# A nanobody against a DUF5376 family protein

The target was a DUF5376 family protein from Pseudomonadota, possibly a single domain of it. The binder was a 115-residue nanobody (VHH). All structures and binding effects described here were predicted by computation, and none was measured.

Target sequence: MEIKFTTRFVEVWHKRIHDIEFEYNTEPINALYCYLRELSYNLEFAKEILSQLDSNKLFDIDFSSSYWGVDITDDKFKIYSLMDENDTENQTTLTKHEFRTVIFEWIAFLKNPPNEGYEKLVSMN

Starting nanobody: QVQLVESGGGLVQAGGSLRLSCAASGFRLVYYDTAWYRQAPGKEREWVAAIQGFSSTTKYADSVKGRFTISRDNAKNTVYLQMNSLKPEDTAVYYCYVEGRRSYWGQGTQVTVSA

The predicted pose of the binder on its target:
């Protein structure tokens, strides 16, 4: 799966933000999109997630945000809505490698200002 | 299949109150930035109030600060605009606007404040 980190001007707040595009999918918001967007409002939590992924304590930690749960089963990371746990349209399952890759790259991307034209392609394969 | 249904507009005397509602279907408002805009006859559409997606952070135009309150009920998937101490200058069509990867405008609801 290939995703693009980018920026978008938000009219409501009159400012540019860090954003995510799925290159072949301009369709409805998905769980991975929403989870990453929520992490952008809590960079310290994102950094803690990465720190824990790089330790041997993976199964003892809760990566859930305020609105998105993360279930870890057999090295699979399922991201699902805490607002509606039966909404399968808003679920994403990643391997540990894919999950670590996207979190690492998102943290790195968030460290720079969201200037126009600031982009990065990320391959999770 | 996304819908925004606005309600609560009407005619009210100056000093009165109205509560506008914007109910969404087909997506969860909590994941998007939502704003109220208004447009009086012969004027440009102006931003009134906003509530941030993924949080409860709000912001208001100076002209309504202290009189208007935006809120979101996540269980009802509805954003509200409580309008108190209404003035004739608040007379306008009020629009719900949802901004994200998808952006939608409501059809508007008329608010008329008589002297």
């Amino acid at each position: 799966m290939e995703i693009k980190f980018t920026t978008r001007f938000v009219e409501v707040w009159h400012k540019r933000i860090h954003d995510i595009e799925f290159e072949y999918n301009t369709e409805p918001i998905n769980a991975l999109y929403c989870y990453l967007r929520e992490l952008s409002y809590n960079l310290e939590f994102a950094k803690e997630i990465l720190s824990q992924l790089d330790s041997n304590k993976l199964f003892d930690i809760d990566f859930s945000s305020s609105y998105w749960g993360v279930d870890i089963t057999d090295d699979k990371f399922k991201i699902y809505s805490l607002m509606d746990e039966n909404d399968t349209e808003n679920q994403t399952t990643l391997t540990k490698h894919e999950f670590r890759t996207v979190i690492f790259e998102w943290i790195a991307f968030l460290k720079n200002p969201p200037n126009e034209g600031y982009e990065k392609l990320v391959s999770m394969n | 299949q996304v819908q925004l249904v606005e309600s609560g507009g009407g005619l009210v005397q100056a000093g009165g109150s109205l509560r506008l509602s914007c109910a969404a279907s087909g997506f969860r408002l909590v994941y998007y930035d939502t704003a109220w805009y208004r447009q009086a006859p012969g004027k440009e559409r102006e931003w009134v109030a906003a509530i941030q997606g993924f949080s409860s952070t709000t912001k208001y135009a100076d002209s309504v600060k202290g009189r208007f309150t935006i809120s979101r009920d996540n269980a009802k998937n509805t954003v509200y605009l409580q309008m108190n101490s209404l003035k004739p200058e608040d007379t306008a069509v009020y629009y719900c606007y949802v901004e994200g990867r998808r952006s939608y405008w409501g059809q508007g609801t008329q608010v008329t404040v008589s002297a």

Residues are numbered sequentially along each chain, not by an antibody scheme. On the target, the site included a strand carrying R8 and V10, the helical residues E11, V12 and W13 just beyond it, and a helical face formed by Y33, C34, R37, E38 and Y41. Strand residues W68 and S81 and loop residues Y67, M83 and D84 also contributed.

The starting nanobody met this surface with all three CDRs and some framework. Each mutant was built on the running best and compared with it.

## Around the target's V12 and Y67

With I51F/Y97M, the modelled interface deteriorated sharply. In CDR3, Y97 had rested against the target's V12, which methionine only grazed, while CDR2 position 51 stayed marginal to the target's W13. Binder D33 also lost V12, and the hydrogen bonds from binder W47 and E99 to the target backbone at V12 and E11, respectively, disappeared. A new salt bridge from E99 to the target's R8 did not compensate. The aromatic ring at 97 may have helped seat V12, although the bulkier F51 could also have contributed.

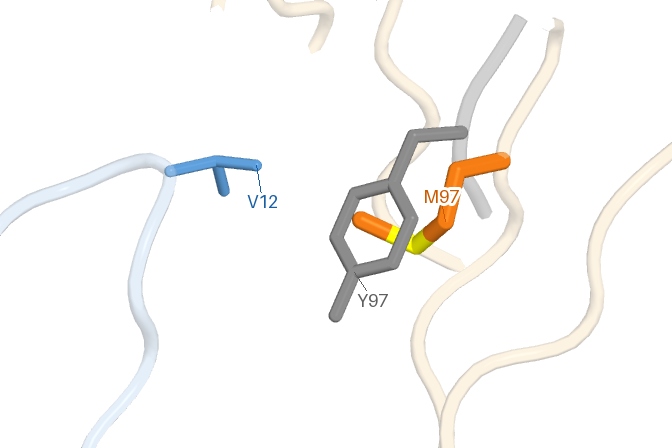
Y97M beside the target's V12, with the old side chain in gray, the new one in orange and target residues in blue. These views use one predicted model apiece and draw its polar contacts as dashes; only those that persist from model to model count as bonds in the text.

T34I/R102N was predicted to improve binding and became the running best. Neither original residue had a steady contact. I34 in CDR1 now brushed the target's V12, N102 in CDR3 brushed its E27, and binder D33 gained contact with its V10. Isoleucine may have settled CDR1 against this hydrophobic patch, but the two substitutions were not tested separately.

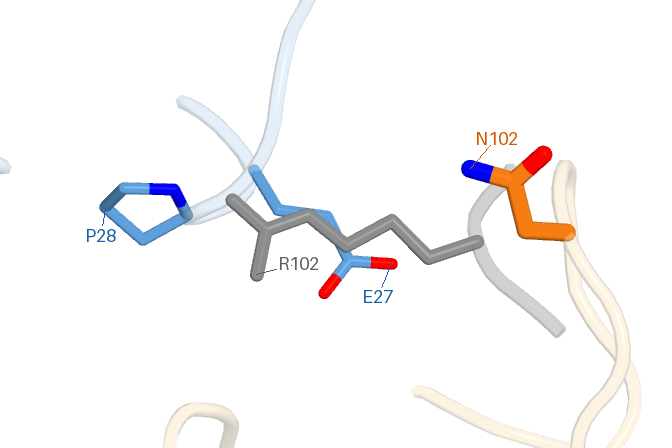
R102N with the target's E27 and P28.

V30T/T58F was much less likely to bind, by the model. V30 in CDR1 had lain against the target's Y67 and M83, and threonine kept only M83, perhaps because a hydroxyl suited this nonpolar surface less than a methyl. In CDR2, F58 lost the faint contact that T58 had made with the target's W13. Binder R28 also left the target's M83, while binder D33 and W47 lost their hold on its V12.

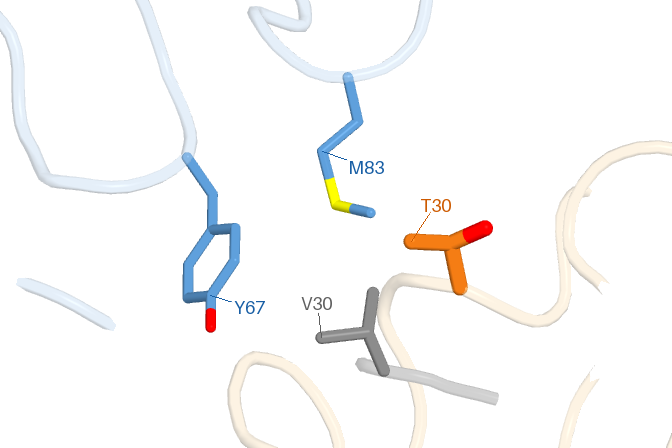
V30T with the target's Y67 and M83.

## CDR2, CDR3 and the helical face

F54L/N102D was predicted to impair binding severely. F54 in CDR2 had spread across the target's C34, R37, E38 and Y41. Leucine kept R37 and E38 and reached Y67 but gave up C34 and Y41, suggesting that it could not cover the helix as a flat ring did. D102 lost the light contact with the target's E27, possibly through charge repulsion, and binder R101 lost a hydrogen bond to the target backbone at I20.

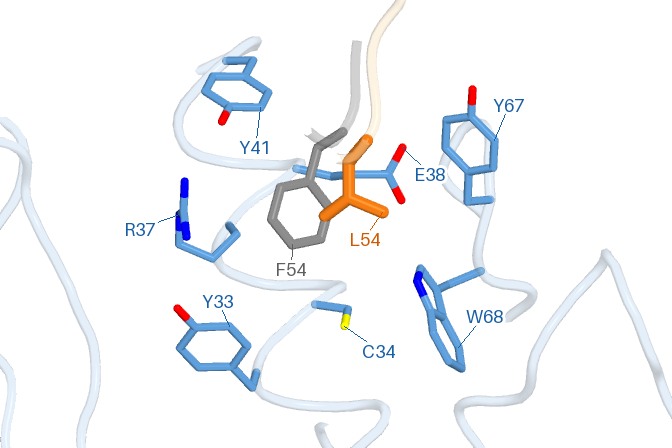
F54L among the target's Y33, C34, R37, E38, Y41, Y67 and W68.

The modelled interface also deteriorated greatly with F27Y/G100Q. CDR1 position 27 stayed clear of the target. In CDR3, Q100 preserved glycine's backbone hydrogen bond to the target's R8 and added a hydrogen bond to its Y33, while binder N74 gained contact with its M83. These contacts did not explain the result. The loop may have needed glycine's conformational freedom, or the added hydroxyl at 27 may have disturbed CDR1.

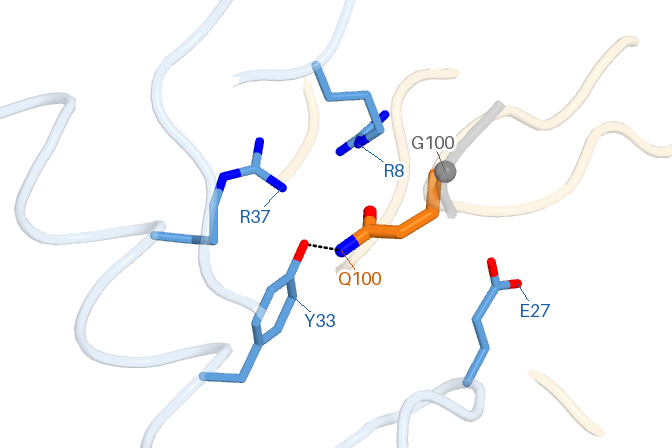
G100Q with the target's R8, E27, Y33 and R37.

I34M/F54Y made the nanobody less likely to bind, by the model. Y54 retained the phenylalanine's contacts, extended to the target's Y67 and W68, and hydrogen-bonded to W68 and the C34 backbone. M34, however, no longer reached the target's V12. Binder D33 lost the target's V10 and V12, and E99 lost its bond to the E11 backbone while gaining a salt bridge with R8. Losses around V12 may have outweighed the gains, so tyrosine alone could not be judged.

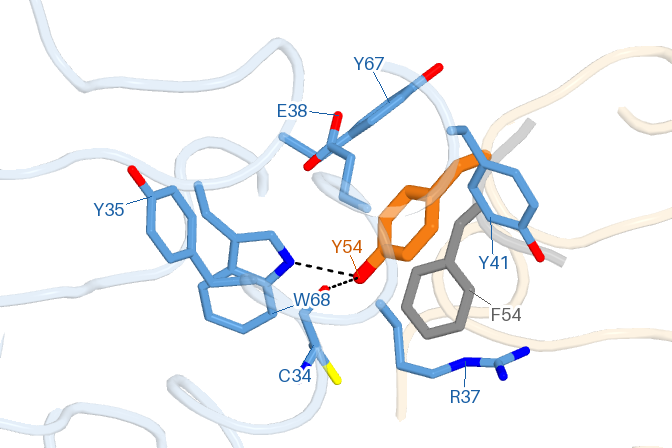
F54Y with the target's C34, Y35, R37, E38, Y41, Y67 and W68.

With S55T/T57I, both in CDR2, the modelled interface improved, and the mutant became the running best. S55 had made no lasting contact, whereas T55 lay against the target's Y41, plausibly through its extra methyl group. Position 57 remained at the fringe of the target's W13. Elsewhere, binder Y32 gained a hydrogen bond to the target backbone at P28, and N74 met the target's M83. The gain belonged to the pair, though T55 offered the more direct explanation.

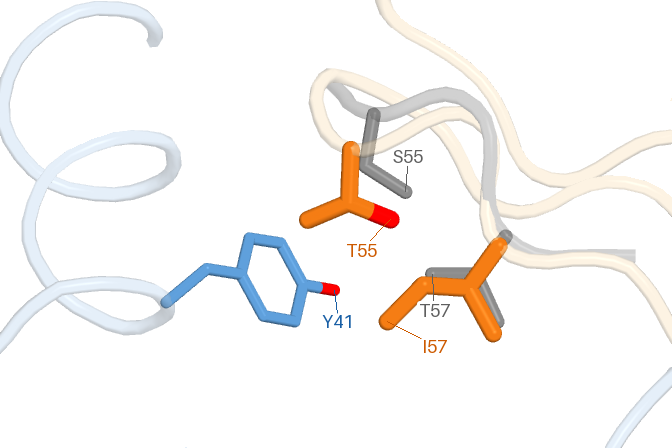
S55T/T57I beside the target's Y41.

G53A/S56G, in the same loop, was predicted to improve binding and was carried forward. G53 had skimmed the target's Y41, and alanine skimmed R37 as well. Position 56 made no stable contact before or after. Binder Y31 lost the target's I29, and Y32 lost its bond to P28, so contacts hardly accounted for the gain. Moving the glycine may have favored a CDR2 turn that fitted the helix.

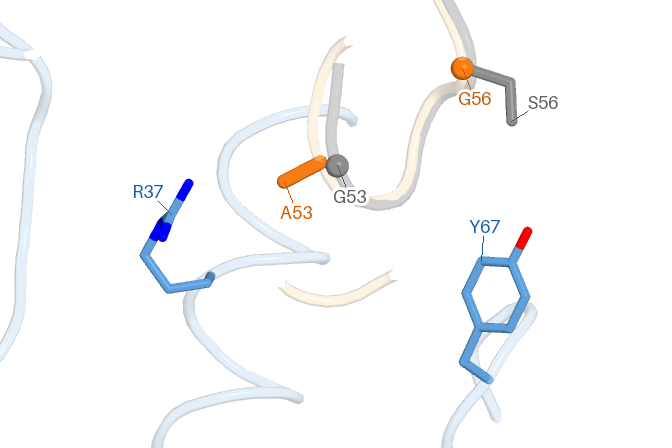
G53A/S56G with the target's R37 and Y67.

A35S/F54L was less likely to bind, by the model. In CDR1, the polar S35 only grazed the target's V12, against which alanine had nestled, and binder D33 lost V12 too. L54 held the target's R37, E38 and Y41 but not C34 or Y67. Binder Y31 traded the target's W68 for hydrogen bonds with R37 and E38, and the salt bridge between binder R28 and the target's D84 broke. CDR1 seemed to have shifted, perhaps in response to the smaller residue at 54.

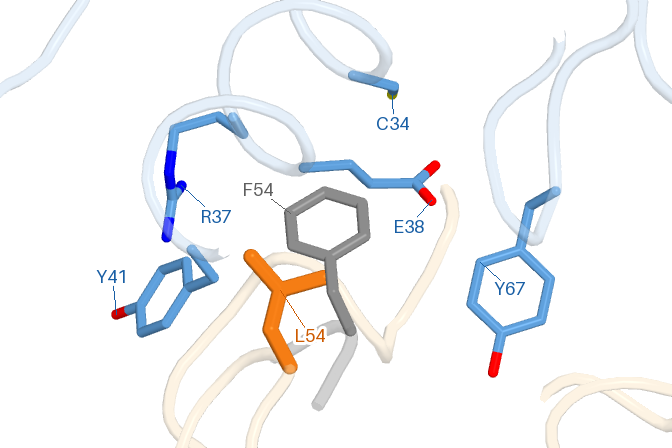
F54L with the target's C34, R37, E38, Y41 and Y67.

For F54I/G100I, the model predicted a large impairment of binding. Of the phenylalanine's target partners, I54 kept only R37 and Y41. I100 lost the backbone hydrogen bond to the target's R8, possibly because a branched side chain constrained the loop. Binder Y31 again bonded to the target's R37 and E38, but R28 lost its salt bridge, W47 its hydrogen bond and Q52 its contact with the target's Y41.

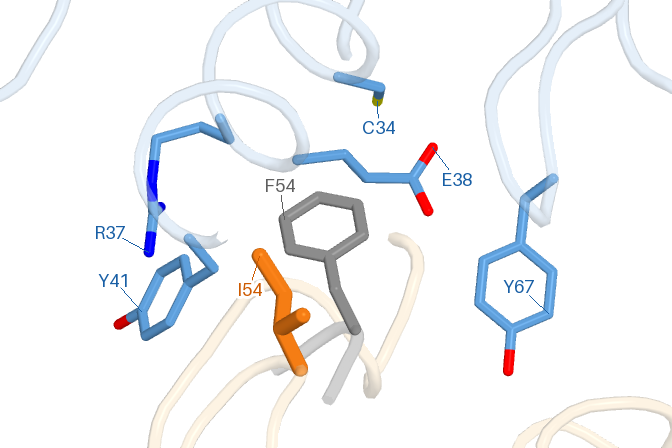
F54I against the target's C34, R37, E38, Y41 and Y67.

## CDR1 and CDR3 across the site

Y31W/G100S caused the modelled interface to deteriorate markedly. Tryptophan in CDR1 touched the target's C34 and W68 just as tyrosine had, but S100 lost the backbone bond to its R8. The binder's R28 salt bridge, W47 hydrogen bond and D33 contact with the target's V10 also went, although E99 paired with R8. Even a small side chain at 100 may have been unwelcome, but the larger ring at 31 could have shared the blame.

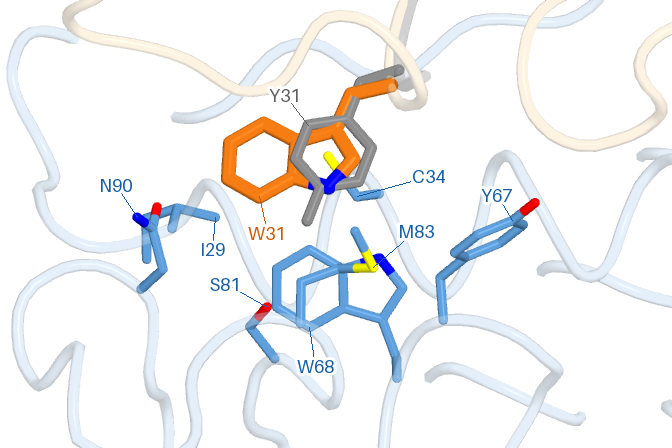
Y31W with the target's I29, C34, Y67, W68, S81, M83 and N90.

E99A/R101I, in CDR3, was far less likely to bind, by the model. E99 had lain along the target's V10, E11 and V12 and hydrogen-bonded to the backbone of the latter two, a role suited to a carboxylate at the start of a helix. R101 had leaned on the target's Y33. Neither replacement kept a contact, and the hydrogen bonds from binder W47 and G100 vanished too. Binder Y37 reached the target's V12, but CDR3 appeared to have lost its anchor.

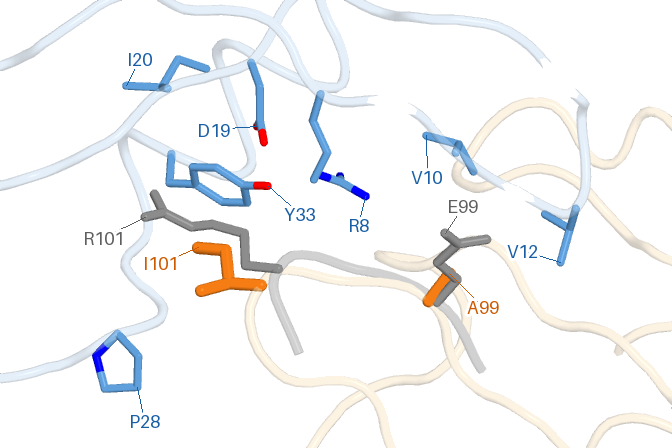
E99A/R101I with the target's R8, V10, V12, D19, I20, P28 and Y33.

D33W/N102K was predicted to impair binding drastically, and the model could not place the mutant reliably. D33 in CDR1 had fitted against the target's V10, V12 and W13, hydrogen-bonding to W13, while N102 had by then no regular contact. Tryptophan probably crowded this central position and could not accept that bond, though an effect of the lysine was not excluded.

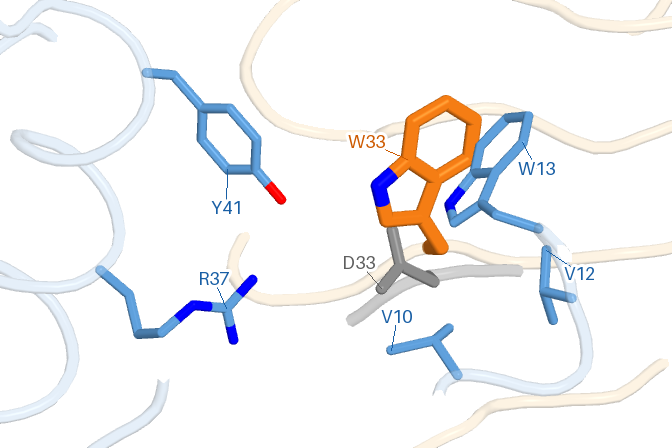
D33W laid onto the earlier design's pose, with the target's V10, V12, W13, R37 and Y41.

F54R/R101G likewise left the nanobody much less likely to bind, by the model, with no trustworthy binding geometry. It removed both the ring covering the target's helical face and the side chain resting on its Y33. Arginine at 54 might have been repelled by the target's R37, and glycine might have loosened CDR3, but there were no dependable new contacts to check either idea.

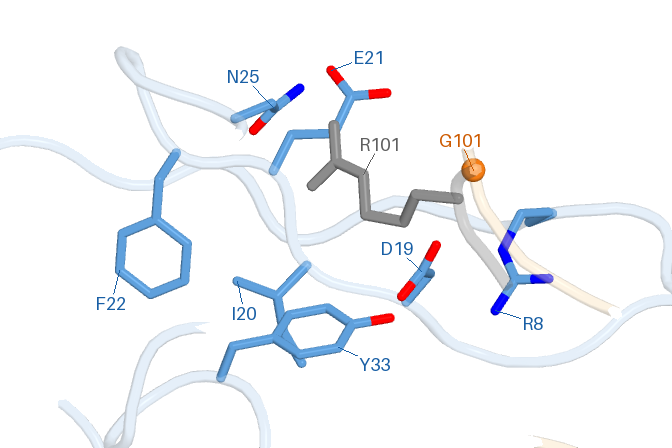
R101G laid onto the earlier design's pose, with the target's R8, D19, I20, E21, F22, N25 and Y33.

## The CDR flanks and the rim of the site

G26R/Y104F left predicted binding essentially unchanged, and the running best was retained. Neither CDR1 position 26 nor CDR3 position 104 engaged the target before or after, which probably explained the tolerance.

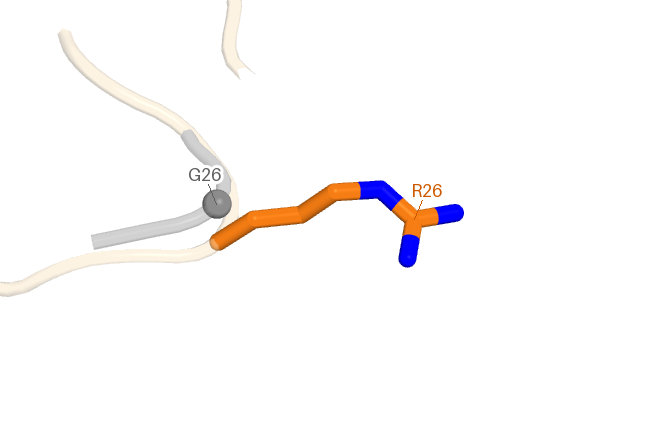
G26R, with no target residue close enough to be drawn.

With Y32M/I51T, the modelled interface deteriorated. CDR1 position 32 had no firm contact as either residue, and CDR2 position 51 still only brushed the target's W13. Binder R101 gained the target's E27, but R28 lost its M83 and N74 lost a hydrogen bond to its Y67. The effect seemed indirect, perhaps reflecting altered packing beneath the loops.

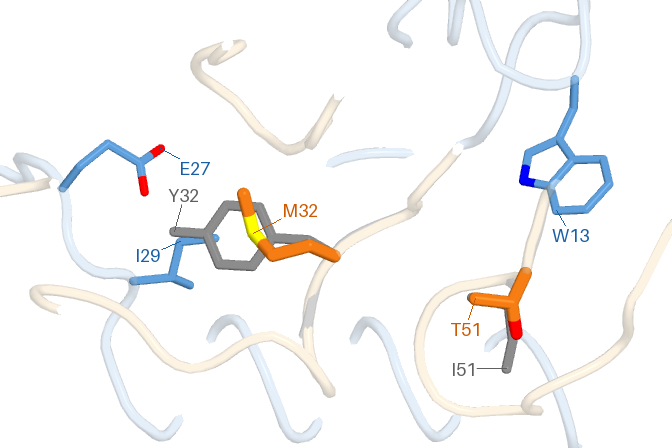
Y32M/I51T with the target's W13, E27 and I29.

Y31G/Y32R, in CDR1, was predicted to impair binding heavily. Glycine gave up the ring's packing against the target's C34 and W68, leaving only glancing contacts with Y33, C34 and R37. R32 formed a salt bridge with the target's E27 and touched I29. Binder R28 switched from the target's D84 to D87 and lost M83, while V30 lost Y67. The new charge pairs apparently could not replace the lost nonpolar contacts.

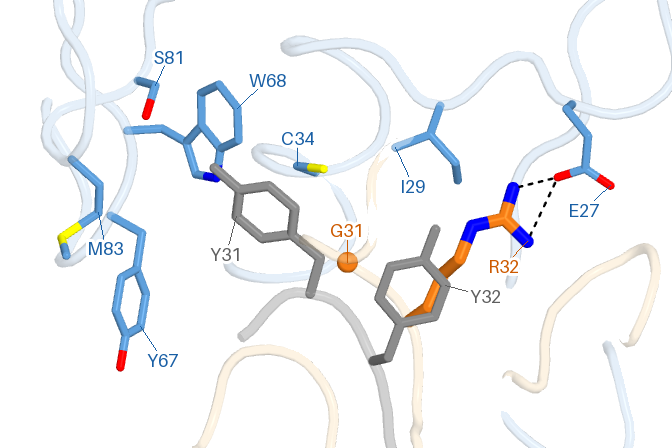
Y31G/Y32R with the target's E27, I29, C34, Y67, W68, S81 and M83.

## What the predictions favor

The best design overall carried T34I/G53A/S55T/S56G/T57I/R102N. Its interface was modelled with confidence, and it was much more likely to bind than the starting nanobody, by the model.

Final nanobody: QVQLVESGGGLVQAGGSLRLSCAASGFRLVYYDIAWYRQAPGKEREWVAAIQAFTGITKYADSVKGRFTISRDNAKNTVYLQMNSLKPEDTAVYYCYVEGRNSYWGQGTQVTVSA

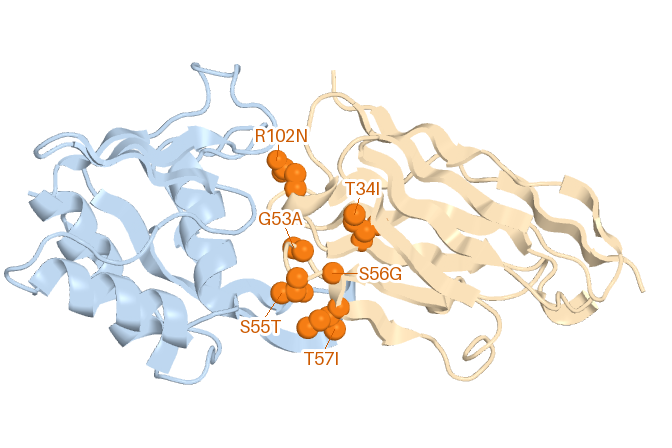
The whole final complex, with the target in pale blue, the binder in pale orange and side chains that differ from the start as orange spheres.

Because substitutions came in pairs, preferences at single positions remained inferences. Around the target's V10 to W13, the predictions favored compact binder residues D33 and A35, an aromatic Y97, and hydrogen bonds to the target backbone from W47 and E99. Binder A50, Q52 and K59 covered W13. Glycine was preferred at binder position 100, beside the target's R8, with the long R101 reaching its Y33.

On the helical face, the predictions favored a phenylalanine ring at binder position 54, flanked by A53, T55, G56 and I57. Toward the target's C34, Y67 and W68, they favored the binder's Y31 and nonpolar V30, with R28 pairing with the target's D84 and N74 bonding to its Y67.

The predicted gains came from modest changes beside these anchors. The predictions argued against bulk at binder position 33, any tested side chain at 100, aliphatic or charged residues at 54, and stripping the side chains from 31, 99 and 101. They also argued against trading established packing and backbone hydrogen bonds for new salt bridges.